Scientist: The target is a DUF7793 domain-containing protein from Bacteroidota, possibly just one domain of it: MRKIELRAFTTWVGDNEICYTVVKPNAVVELTDAMENTSAVKELSEGKVYPMLVNLKEIKSITKEARDHFAMQNRTPGVNAMALLIKSPSSTIIGNFFLGLHKSSVPAKLFTNEEKAITWLKQFHKK

The starting design is an 86-residue minibinder: QKFDFSSFSKYSSAIVFFFIAYAEIIVSDIGDDNELKLTDDQLDKAVEIAESVLKDLKKNDPELKNYSIDEVKKSFKELLKYLFNN

Predicted starting complex, target first:
Amino acid sequence: MRKIELRAFTTWVGDNEICYTVVKPNAVVELTDAMENTSAVKELSEGKVYPMLVNLKEIKSITKEARDHFAMQNRTPGVNAMALLIKSPSSTIIGNFFLGLHKSSVPAKLFTNEEKAITWLKQFHKK
Amino acid sequence: QKFDFSSFSKYSSAIVFFFIAYAEIIVSDIGDDNELKLTDDQLDKAVEIAESVLKDLKKNDPELKNYSIDEVKKSFKELLKYLFNN
């Protein structure tokens, strides 16, 4: 299993055919980080399409430009759904992501529980 | 139907969708798996959990800047009552 280490993320395709992106502790995610993640997912997917779990539990913040980049997932080959894993329902990052998710071109949903997120993502396995 | 949808016509569809989806996240965290129904005490707890997120949303969203935090919290509480308290 190959993991790509980026400035703000660790990204890999797991044995369960879910693409994982884990935000590094205290990261401030900027547009260039989001673009690097898009390139990493494209490389790892190898022409296949995977549901994606984005682990945001340790994120510090995300810029509007980076969030908008992720919302335009129809320009990111290899992703057909996104689960966003947050630390708690009181996490203020929720507002930053959720208003962008309203515009998302793929199904996207917030979770506080990783197992529920994975269960939800598995319904999008078709390739 | 008990809910006054006219009180929500002042909000954009994005804000309403946020409130609905966020309400579901909170309720799944504080409620039982098979019962999407809140007691009055759980309703107050849900608004307490939401306050920091609602304050941050109000601070950063030009649509919500003109409403008080108490008004935004009241709107969110009314939605929770409609969806999960009957």

How does it sit?

Colleague: All the structures and outcomes here are computed, and none is measured. The binder's second helix lays Ala14, Phe17, Phe18, Ala21, Tyr22 and Ile25 across a largely hydrophobic target patch of Pro89, Ile94, Phe98, His102 and Leu110. Its third helix runs past the target's Pro89, Ser90, Thr92, Ile94 and Leu99.

Scientist: The first trial is Asp33→Glu, in a binder loop that just grazes the target's Lys116. What happens?

Colleague: It ranks lower, with no reliable placement on the target. So faint a contact doesn't explain why one extra methylene matters. Asp33 stays.

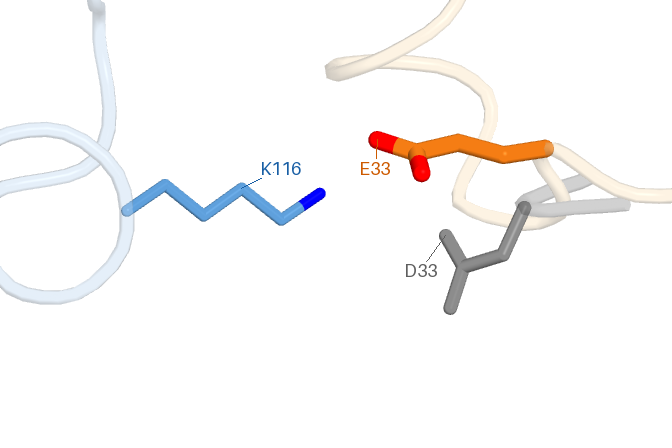
Asp33→Glu beside the target's Lys116, with the old side chain gray, the new one orange and target residues blue. Only one of the repeated predictions is pictured each time, with dashes for its possible hydrogen bonds; some don't hold up in repeat predictions, and the text doesn't count them.

Scientist: What about Phe17→Trp/Ser28→Asp? Phe17 rests on the target's His102, and Ser28 has no lasting contact.

Colleague: The modelled interaction gets stronger, and this becomes the parent sequence. Trp17 spreads over the target's Phe98, Leu99 and His102, Asp28 forms a salt bridge with Lys116, and the binder's Phe18 gains Gly95 and Leu99. The broader ring and the charge pair could both help, but their shares can't be separated.

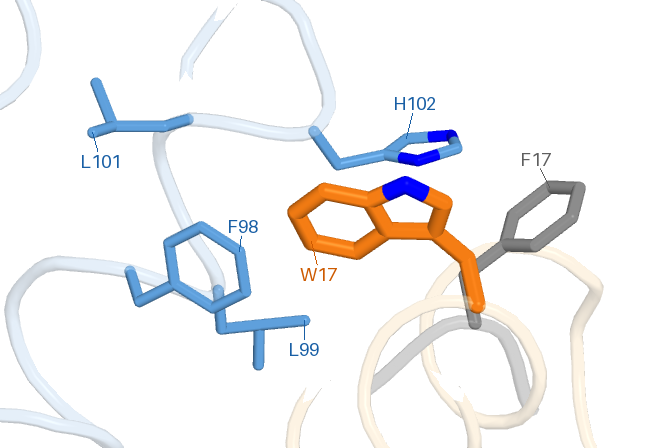
Phe17→Trp with the target's Phe98, Leu99, Leu101 and His102.

Scientist: Next is Ser52→Pro/Asp56→Asn. Ser52 hydrogen-bonds to the backbone of the target's Ser90, and Asp56 lies against Thr92.

Colleague: That variant is far less likely to bind, by the model, and its position is uncertain. Proline lacks serine's hydroxyl and can strain a helix, while asparagine removes a charge. Either may contribute, and neither is kept.

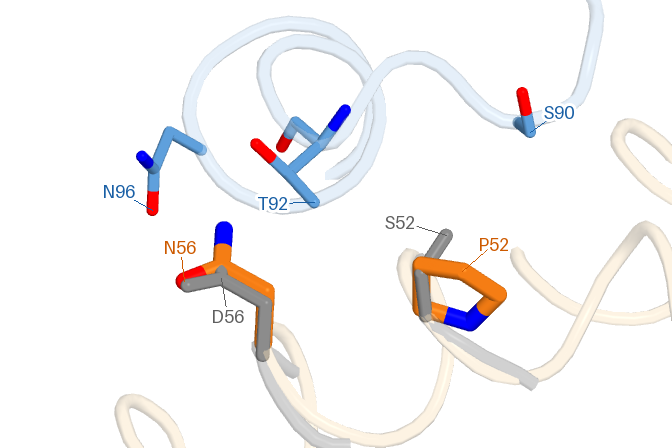
Ser52→Pro/Asp56→Asn laid onto the earlier design's pose, by the target's Ser90, Thr92 and Asn96.

Scientist: And Phe18→Gln? That ring covers the target's Ile94, Gly95, Phe98 and Leu99.

Colleague: It is predicted to weaken binding, so Phe18 remains. Gln18 reaches only Phe98 and Leu99, and the binder's Trp17 loses Phe98 and His102. New contacts elsewhere, including a hydrogen bond from binder Asp29 to target Thr112, don't compensate. A polar amide probably suits this greasy surface poorly.

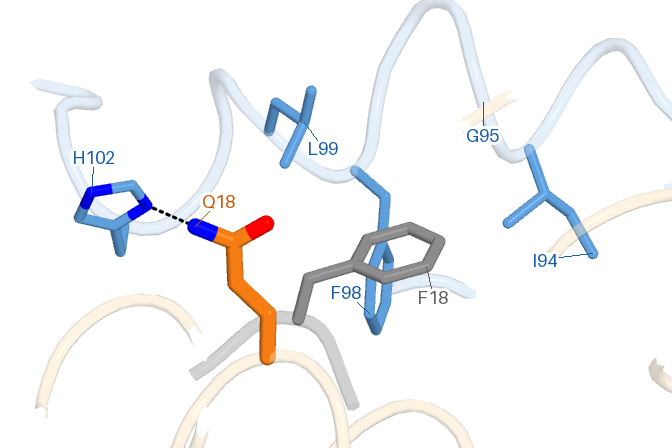
Phe18→Gln with the target's Ile94, Gly95, Phe98, Leu99 and His102.

Scientist: How about Ala21→Trp/Tyr22→Glu? Ala21 touches the target's Phe98. Tyr22 packs against Pro89 and Ile94 and hydrogen-bonds to Pro89's backbone.

Colleague: The pair ranks far lower and is dropped. No convincing complex emerges. Tryptophan may crowd a tight spot, and glutamate puts a charge where a ring covered nonpolar surface.

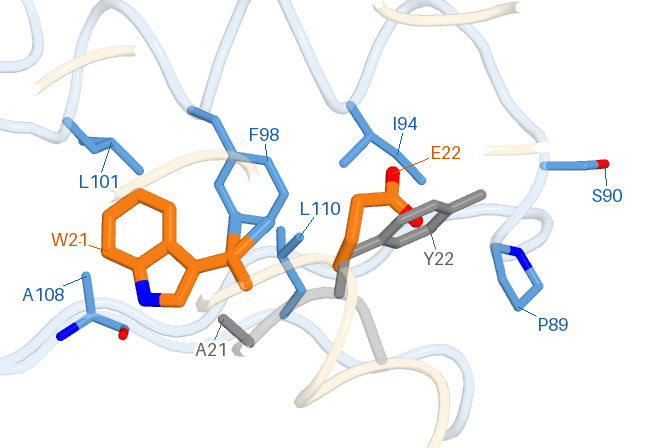
Ala21→Trp/Tyr22→Glu among target residues including Pro89, Ile94, Phe98 and Leu110.

Scientist: What does Asp56→Glu do? The aspartate contacts the target's Thr92.

Colleague: The model makes this one more likely to bind, and it is the new parent sequence. Glu56 keeps Thr92 and extends to Gly95 and Asn96, while the binder's Ile25 picks up Pro89, and its Leu57 and Asp61 meet Leu99. With the charge unchanged, extra reach is the likely benefit.

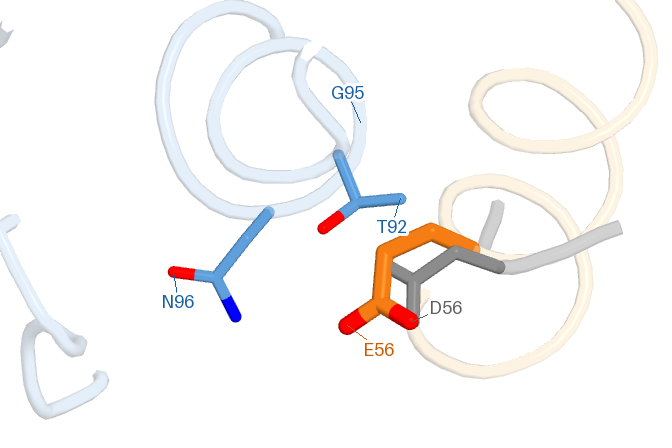
Asp56→Glu with the target's Thr92, Gly95 and Asn96.

Scientist: Now Ala14→Lys/Asp29→Glu. Ala14 sits against the target's His102, and Asp29 against Pro89.

Colleague: Together they are predicted to strengthen binding, and both carry forward. Lys14 spans Leu99 and His102, and Glu29 stays on Pro89. The binder's Glu56 now hydrogen-bonds to the target's Asn96, though some packing elsewhere on Leu99 and Leu101 is lost. Lysine's long stem may add coverage, but neither mutation is tested alone.

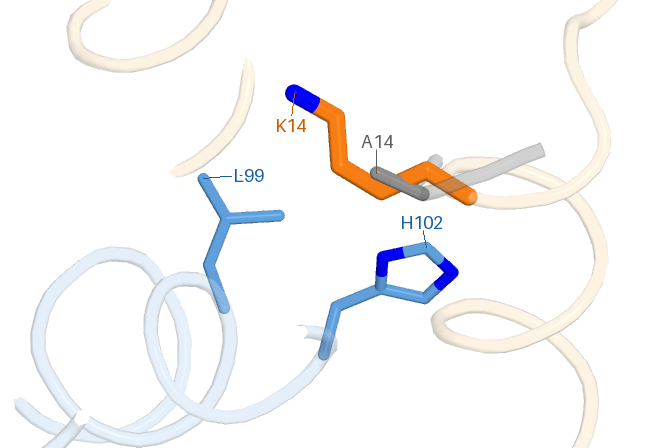
Ala14→Lys with the target's Leu99 and His102.

Scientist: Then Phe18→Glu/Tyr22→Gly? Between them, those rings cover the target's Pro89, Ile94, Gly95, Phe98 and Leu99.

Colleague: The modelled interaction gets much weaker, with no dependable pose, so both rings stay. Removing them presumably strips the hydrophobic centre of the interface and leaves a carboxylate facing nonpolar residues.

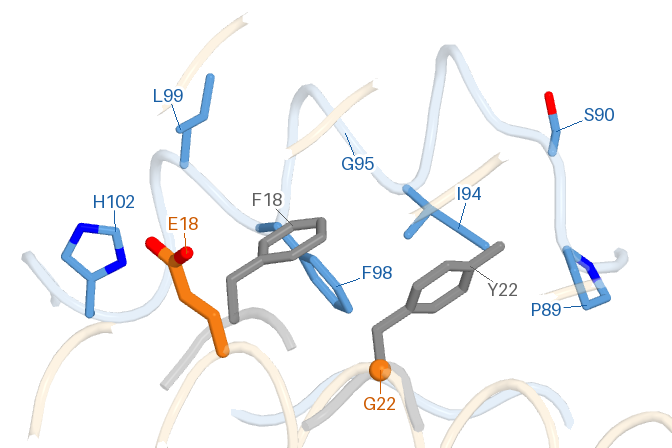
Phe18→Glu/Tyr22→Gly with target residues including Pro89, Ile94, Phe98 and Leu99.

Scientist: Take Glu56→Ser/Leu57→Met. Glu56 lies along the target's Thr92, Gly95 and Asn96, hydrogen-bonding to Asn96, and Leu57 touches Leu99.

Colleague: This ranks far below the parent sequence and can't be placed with confidence. Serine is probably too short to do glutamate's job, though the more flexible methionine may share the blame. Neither is retained.

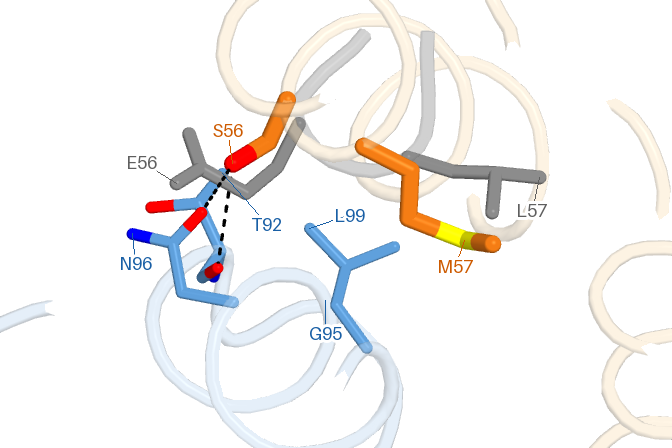
Glu56→Ser/Leu57→Met with the target's Thr92, Gly95, Asn96 and Leu99.

Scientist: What about Ala21→Gly/Ile25→Val? Ala21 meets the target's Phe98, and Ile25 meets Pro89 and Leu110.

Colleague: It ranks higher and takes over as the parent sequence. Gly21 only brushes Phe98 and Leu110, and Val25 rests on Leu110 and Phe111. The binder's Phe18 and Tyr22 both leave Ile94. Tyr22 now packs against Gly95 and Phe98, and its hydrogen bond moves from Pro89's backbone to Gly95's. Glycine usually costs helix stability, but here the smaller pair may let the helix settle more snugly.

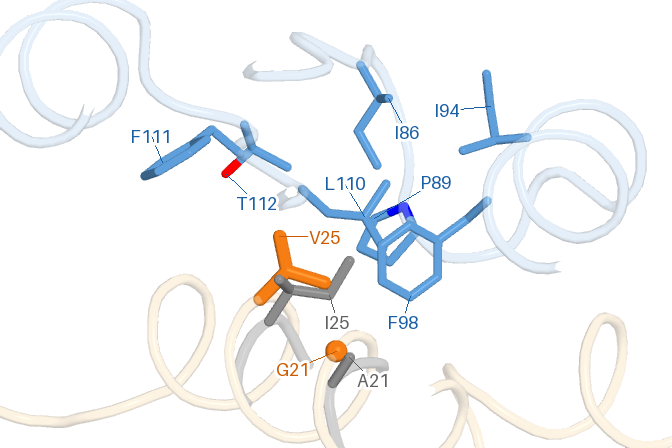
Ala21→Gly/Ile25→Val among target residues including Pro89, Phe98, Leu110 and Phe111.

Scientist: And Ser52→Pro/Glu56→Asn? These hydrogen-bond to the target's Ser90 backbone and Asn96 respectively, and Glu56 also touches Thr92.

Colleague: Predicted binding weakens, and the parent sequence stands. Pro52 hardly reaches Ser90 and Thr92, and Asn56 keeps only Thr92. Losing both hydrogen bonds is a plausible cause. The binder's Tyr22 also returns to its earlier arrangement at Pro89 and Ile94.

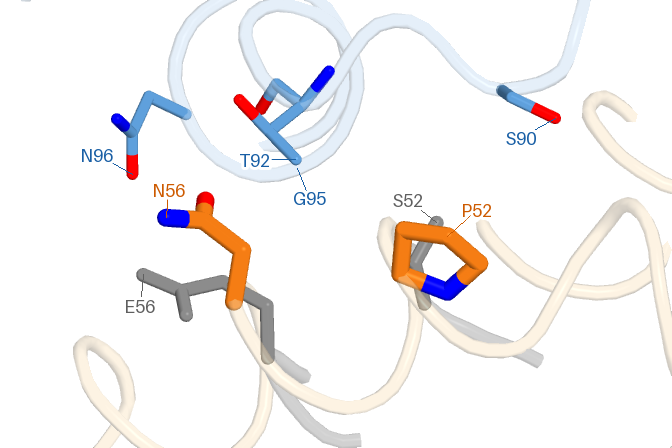
Ser52→Pro/Glu56→Asn with the target's Ser90, Thr92, Gly95 and Asn96.

Scientist: Suppose it's Glu56→Asn/Leu64→Phe. Glu56 has those same contacts, while Leu64, in a binder loop, has no steady target partner.

Colleague: The variant is less likely to bind, by the model, and is set aside. Phe64 finds no partner either. Asn56 merely skims the target's Thr92, Gly95 and Asn96, and binder Tyr22 again reverts. The missing hydrogen bond to Asn96 seems the likelier cost.

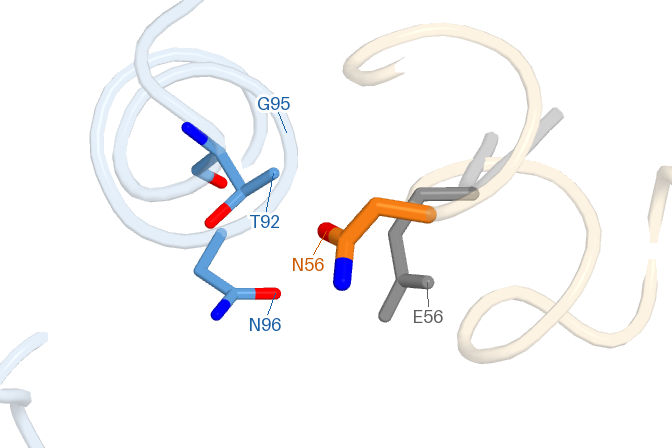
Glu56→Asn with the target's Thr92, Gly95 and Asn96.

Scientist: And Ile20→Lys/Glu56→Asn? Ile20 makes no regular target contact, and Glu56 holds Thr92 and Asn96.

Colleague: It ranks lower, so nothing changes. Lys20 stays off the target, Asn56 touches just Thr92, and binder Tyr22 shifts back as before. Asparagine now fares worse alongside several different mutations, which suggests that position 56 needs glutamate's length and perhaps its charge, although Asn56 is never isolated.

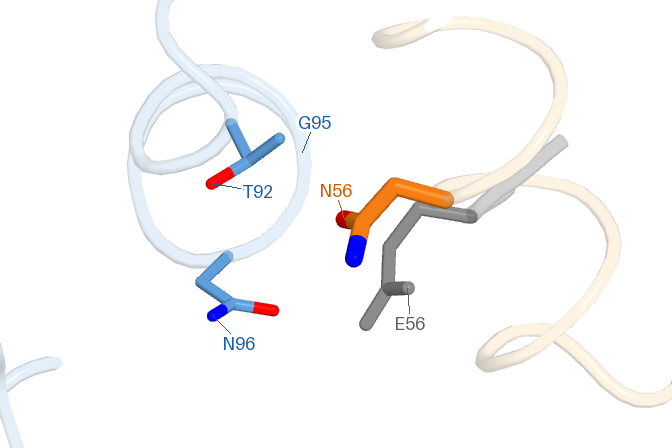
Glu56→Asn beside the target's Thr92, Gly95 and Asn96.

Scientist: Next comes Lys14→Leu/Ile49→Thr. Lys14 lies over the target's Leu99 and His102, and Ile49 against Pro89.

Colleague: A large drop in predicted binding rules the pair out, and the pose is unresolved. Threonine offers Pro89 less nonpolar surface, and leucine lacks lysine's reach and charged tip. Which matters more is unclear.

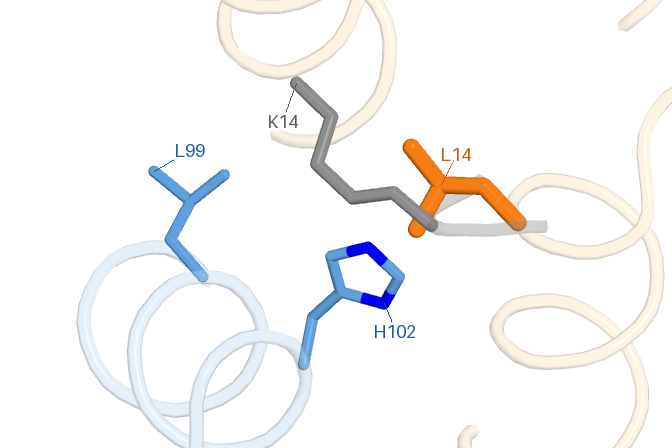
Lys14→Leu with the target's Leu99 and His102.

Scientist: What of Lys14→Asn/Trp17→Ser? Lys14 contacts the target's Leu99 and His102, and Trp17 now covers Phe98, Leu101, His102 and Ala108.

Colleague: The model finds it much less likely to bind, and it isn't kept. Both new residues touch only His102, although Asn14 adds a backbone hydrogen bond there. The binder's Phe18 also trades Gly95 and Leu99 for Ile94. That hydrogen bond apparently can't replace so much packing.

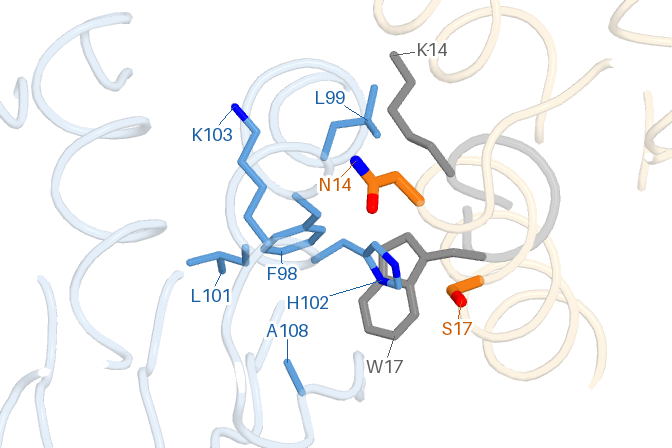
Lys14→Asn/Trp17→Ser with target residues including Phe98, Leu99, Leu101, His102 and Ala108.

Scientist: How does Trp17→Phe/Val25→Leu fare? Trp17 covers that same patch, and Val25 sits on the target's Leu110 and Phe111.

Colleague: It ranks far lower, so the parent sequence holds. Phe17 retains Phe98, Leu101 and His102 but misses Ala108. Leu25 adds Pro89, while the binder's Phe18 and Tyr22 both lose Gly95. A smaller ring and a bulkier residue 25 may unseat the helix, though these modest changes don't fully explain the size of the drop.

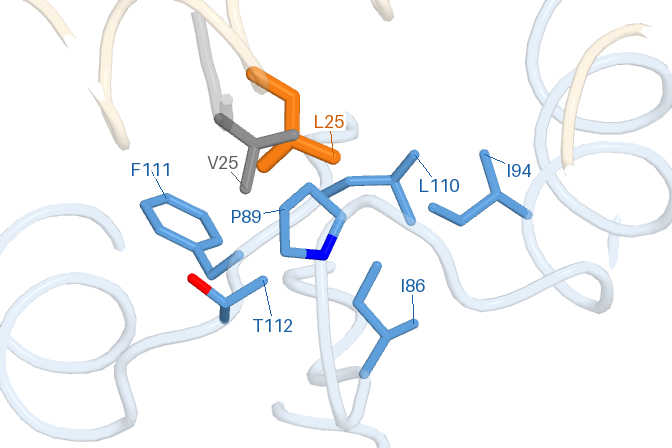
Val25→Leu among target residues including Pro89, Leu110 and Phe111.

Scientist: Consider Glu24→Tyr/Leu57→Phe. Glu24 has a salt bridge with the target's Lys109, and Leu57 packs against Leu99.

Colleague: The modelled interaction weakens, and both are discarded. Tyr24 has no stable target contact, Phe57 still meets Leu99, and binder Tyr22 moves back toward Pro89's backbone. The lost charge pair is the obvious suspect, but the larger residue 57 could matter too.

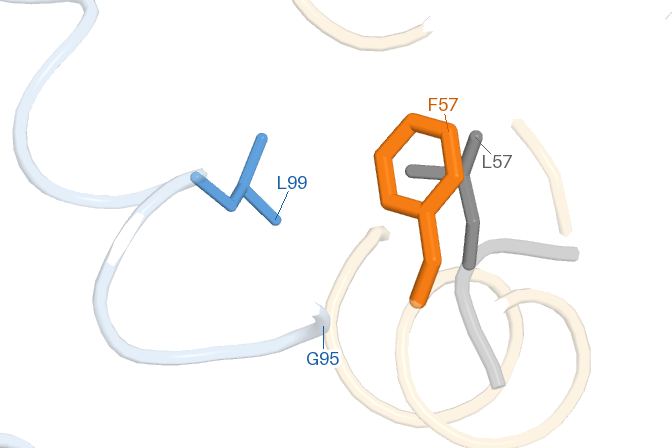
Leu57→Phe with the target's Gly95 and Leu99.

Scientist: And Asp28→Ser/Glu56→Lys? Asp28 pairs with the target's Lys116, and Glu56 with Thr92 and Asn96.

Colleague: These are predicted to weaken binding sharply, leaving no trustworthy pose. A salt bridge is removed and the charge at 56 reversed, probably disturbing each helix's hold. Both acids stay.

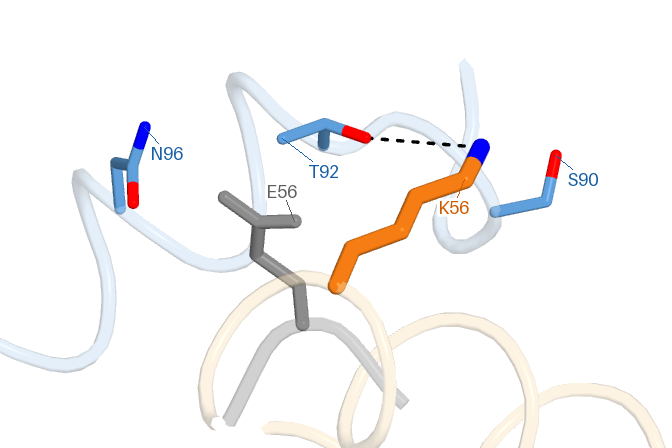
Glu56→Lys with the target's Ser90, Thr92 and Asn96.

Scientist: What about Val47→Leu? Val47 is in the binder's third helix, with no steady target contact.

Colleague: It ranks far lower and is not adopted. Leu47 doesn't engage the target either, yet the pose shifts: the binder's Lys14 and Phe18 lose Leu99, and Phe18 also loses Gly95. The larger side chain may alter how the binder's own helices pack, but the contacts don't establish that.

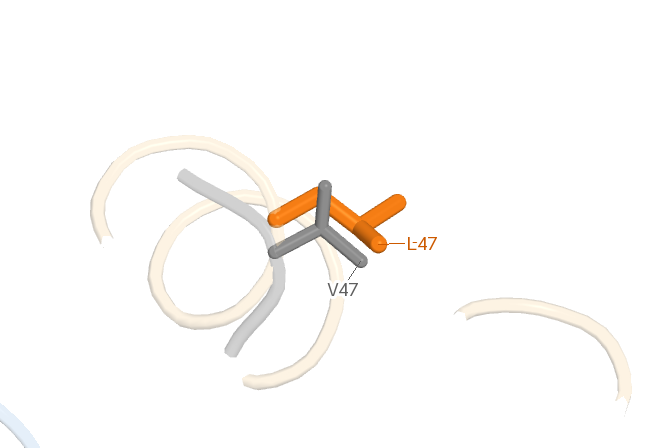
Val47→Leu, with the old binder laid onto the new pose and no target residue near enough to draw.

Scientist: So which design is best overall?

Colleague: The one carrying Ala14→Lys/Phe17→Trp/Ala21→Gly/Ile25→Val/Ser28→Asp/Asp29→Glu/Asp56→Glu. It ranks far above the start and has a confidently predicted interface. Its sequence is: QKFDFSSFSKYSSKIVWFFIGYAEVIVDEIGDDNELKLTDDQLDKAVEIAESVLKELKKNDPELKNYSIDEVKKSFKELLKYLFNN

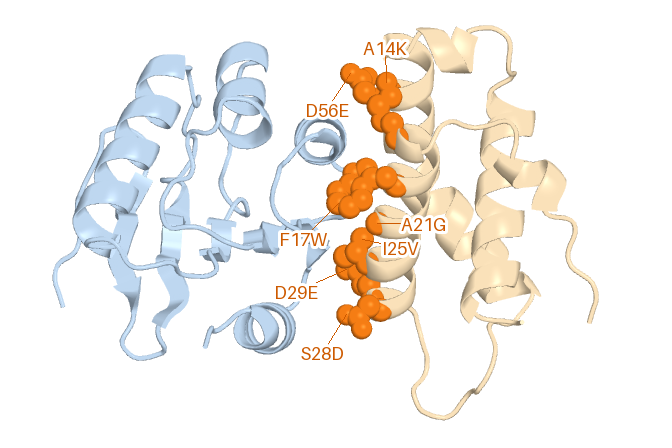
The whole final complex, with the target pale blue, the binder pale orange and side chains that differ from the start as orange spheres.

Scientist: What does this target want from a binder?

Colleague: The predictions favor an aromatic centre on the binder's second helix: Trp17 over the target's Phe98, Leu101, His102 and Ala108, Phe18 on Gly95 and Leu99, and Tyr22 between Pro89 and Phe98, hydrogen-bonded to Gly95's backbone. They favor small residues beside it, Gly21 and Val25, and the long Lys14 across Leu99 and His102. The binder's Glu24 and Asp28 supply negative charges for the target's Lys109 and Lys116, while its Ile26 and Glu29 rest on Pro89.

On the third helix, they favor Ser52 hydrogen-bonding to the target's Ser90 backbone, Glu56 reaching Asn96, and aliphatic Ile49, Val53 and Leu57 against Pro89, Ser90 and Leu99 respectively.

They disfavor small or polar replacements for the aromatics, extra bulk at 21 or 25, proline at 52, and shorter or positive residues at 56. Much of that evidence comes from paired mutations, so it is firmest for the single changes at 18 and 56. Positions with little or no target contact also call for care, since even Asp33→Glu and Val47→Leu weaken predicted binding.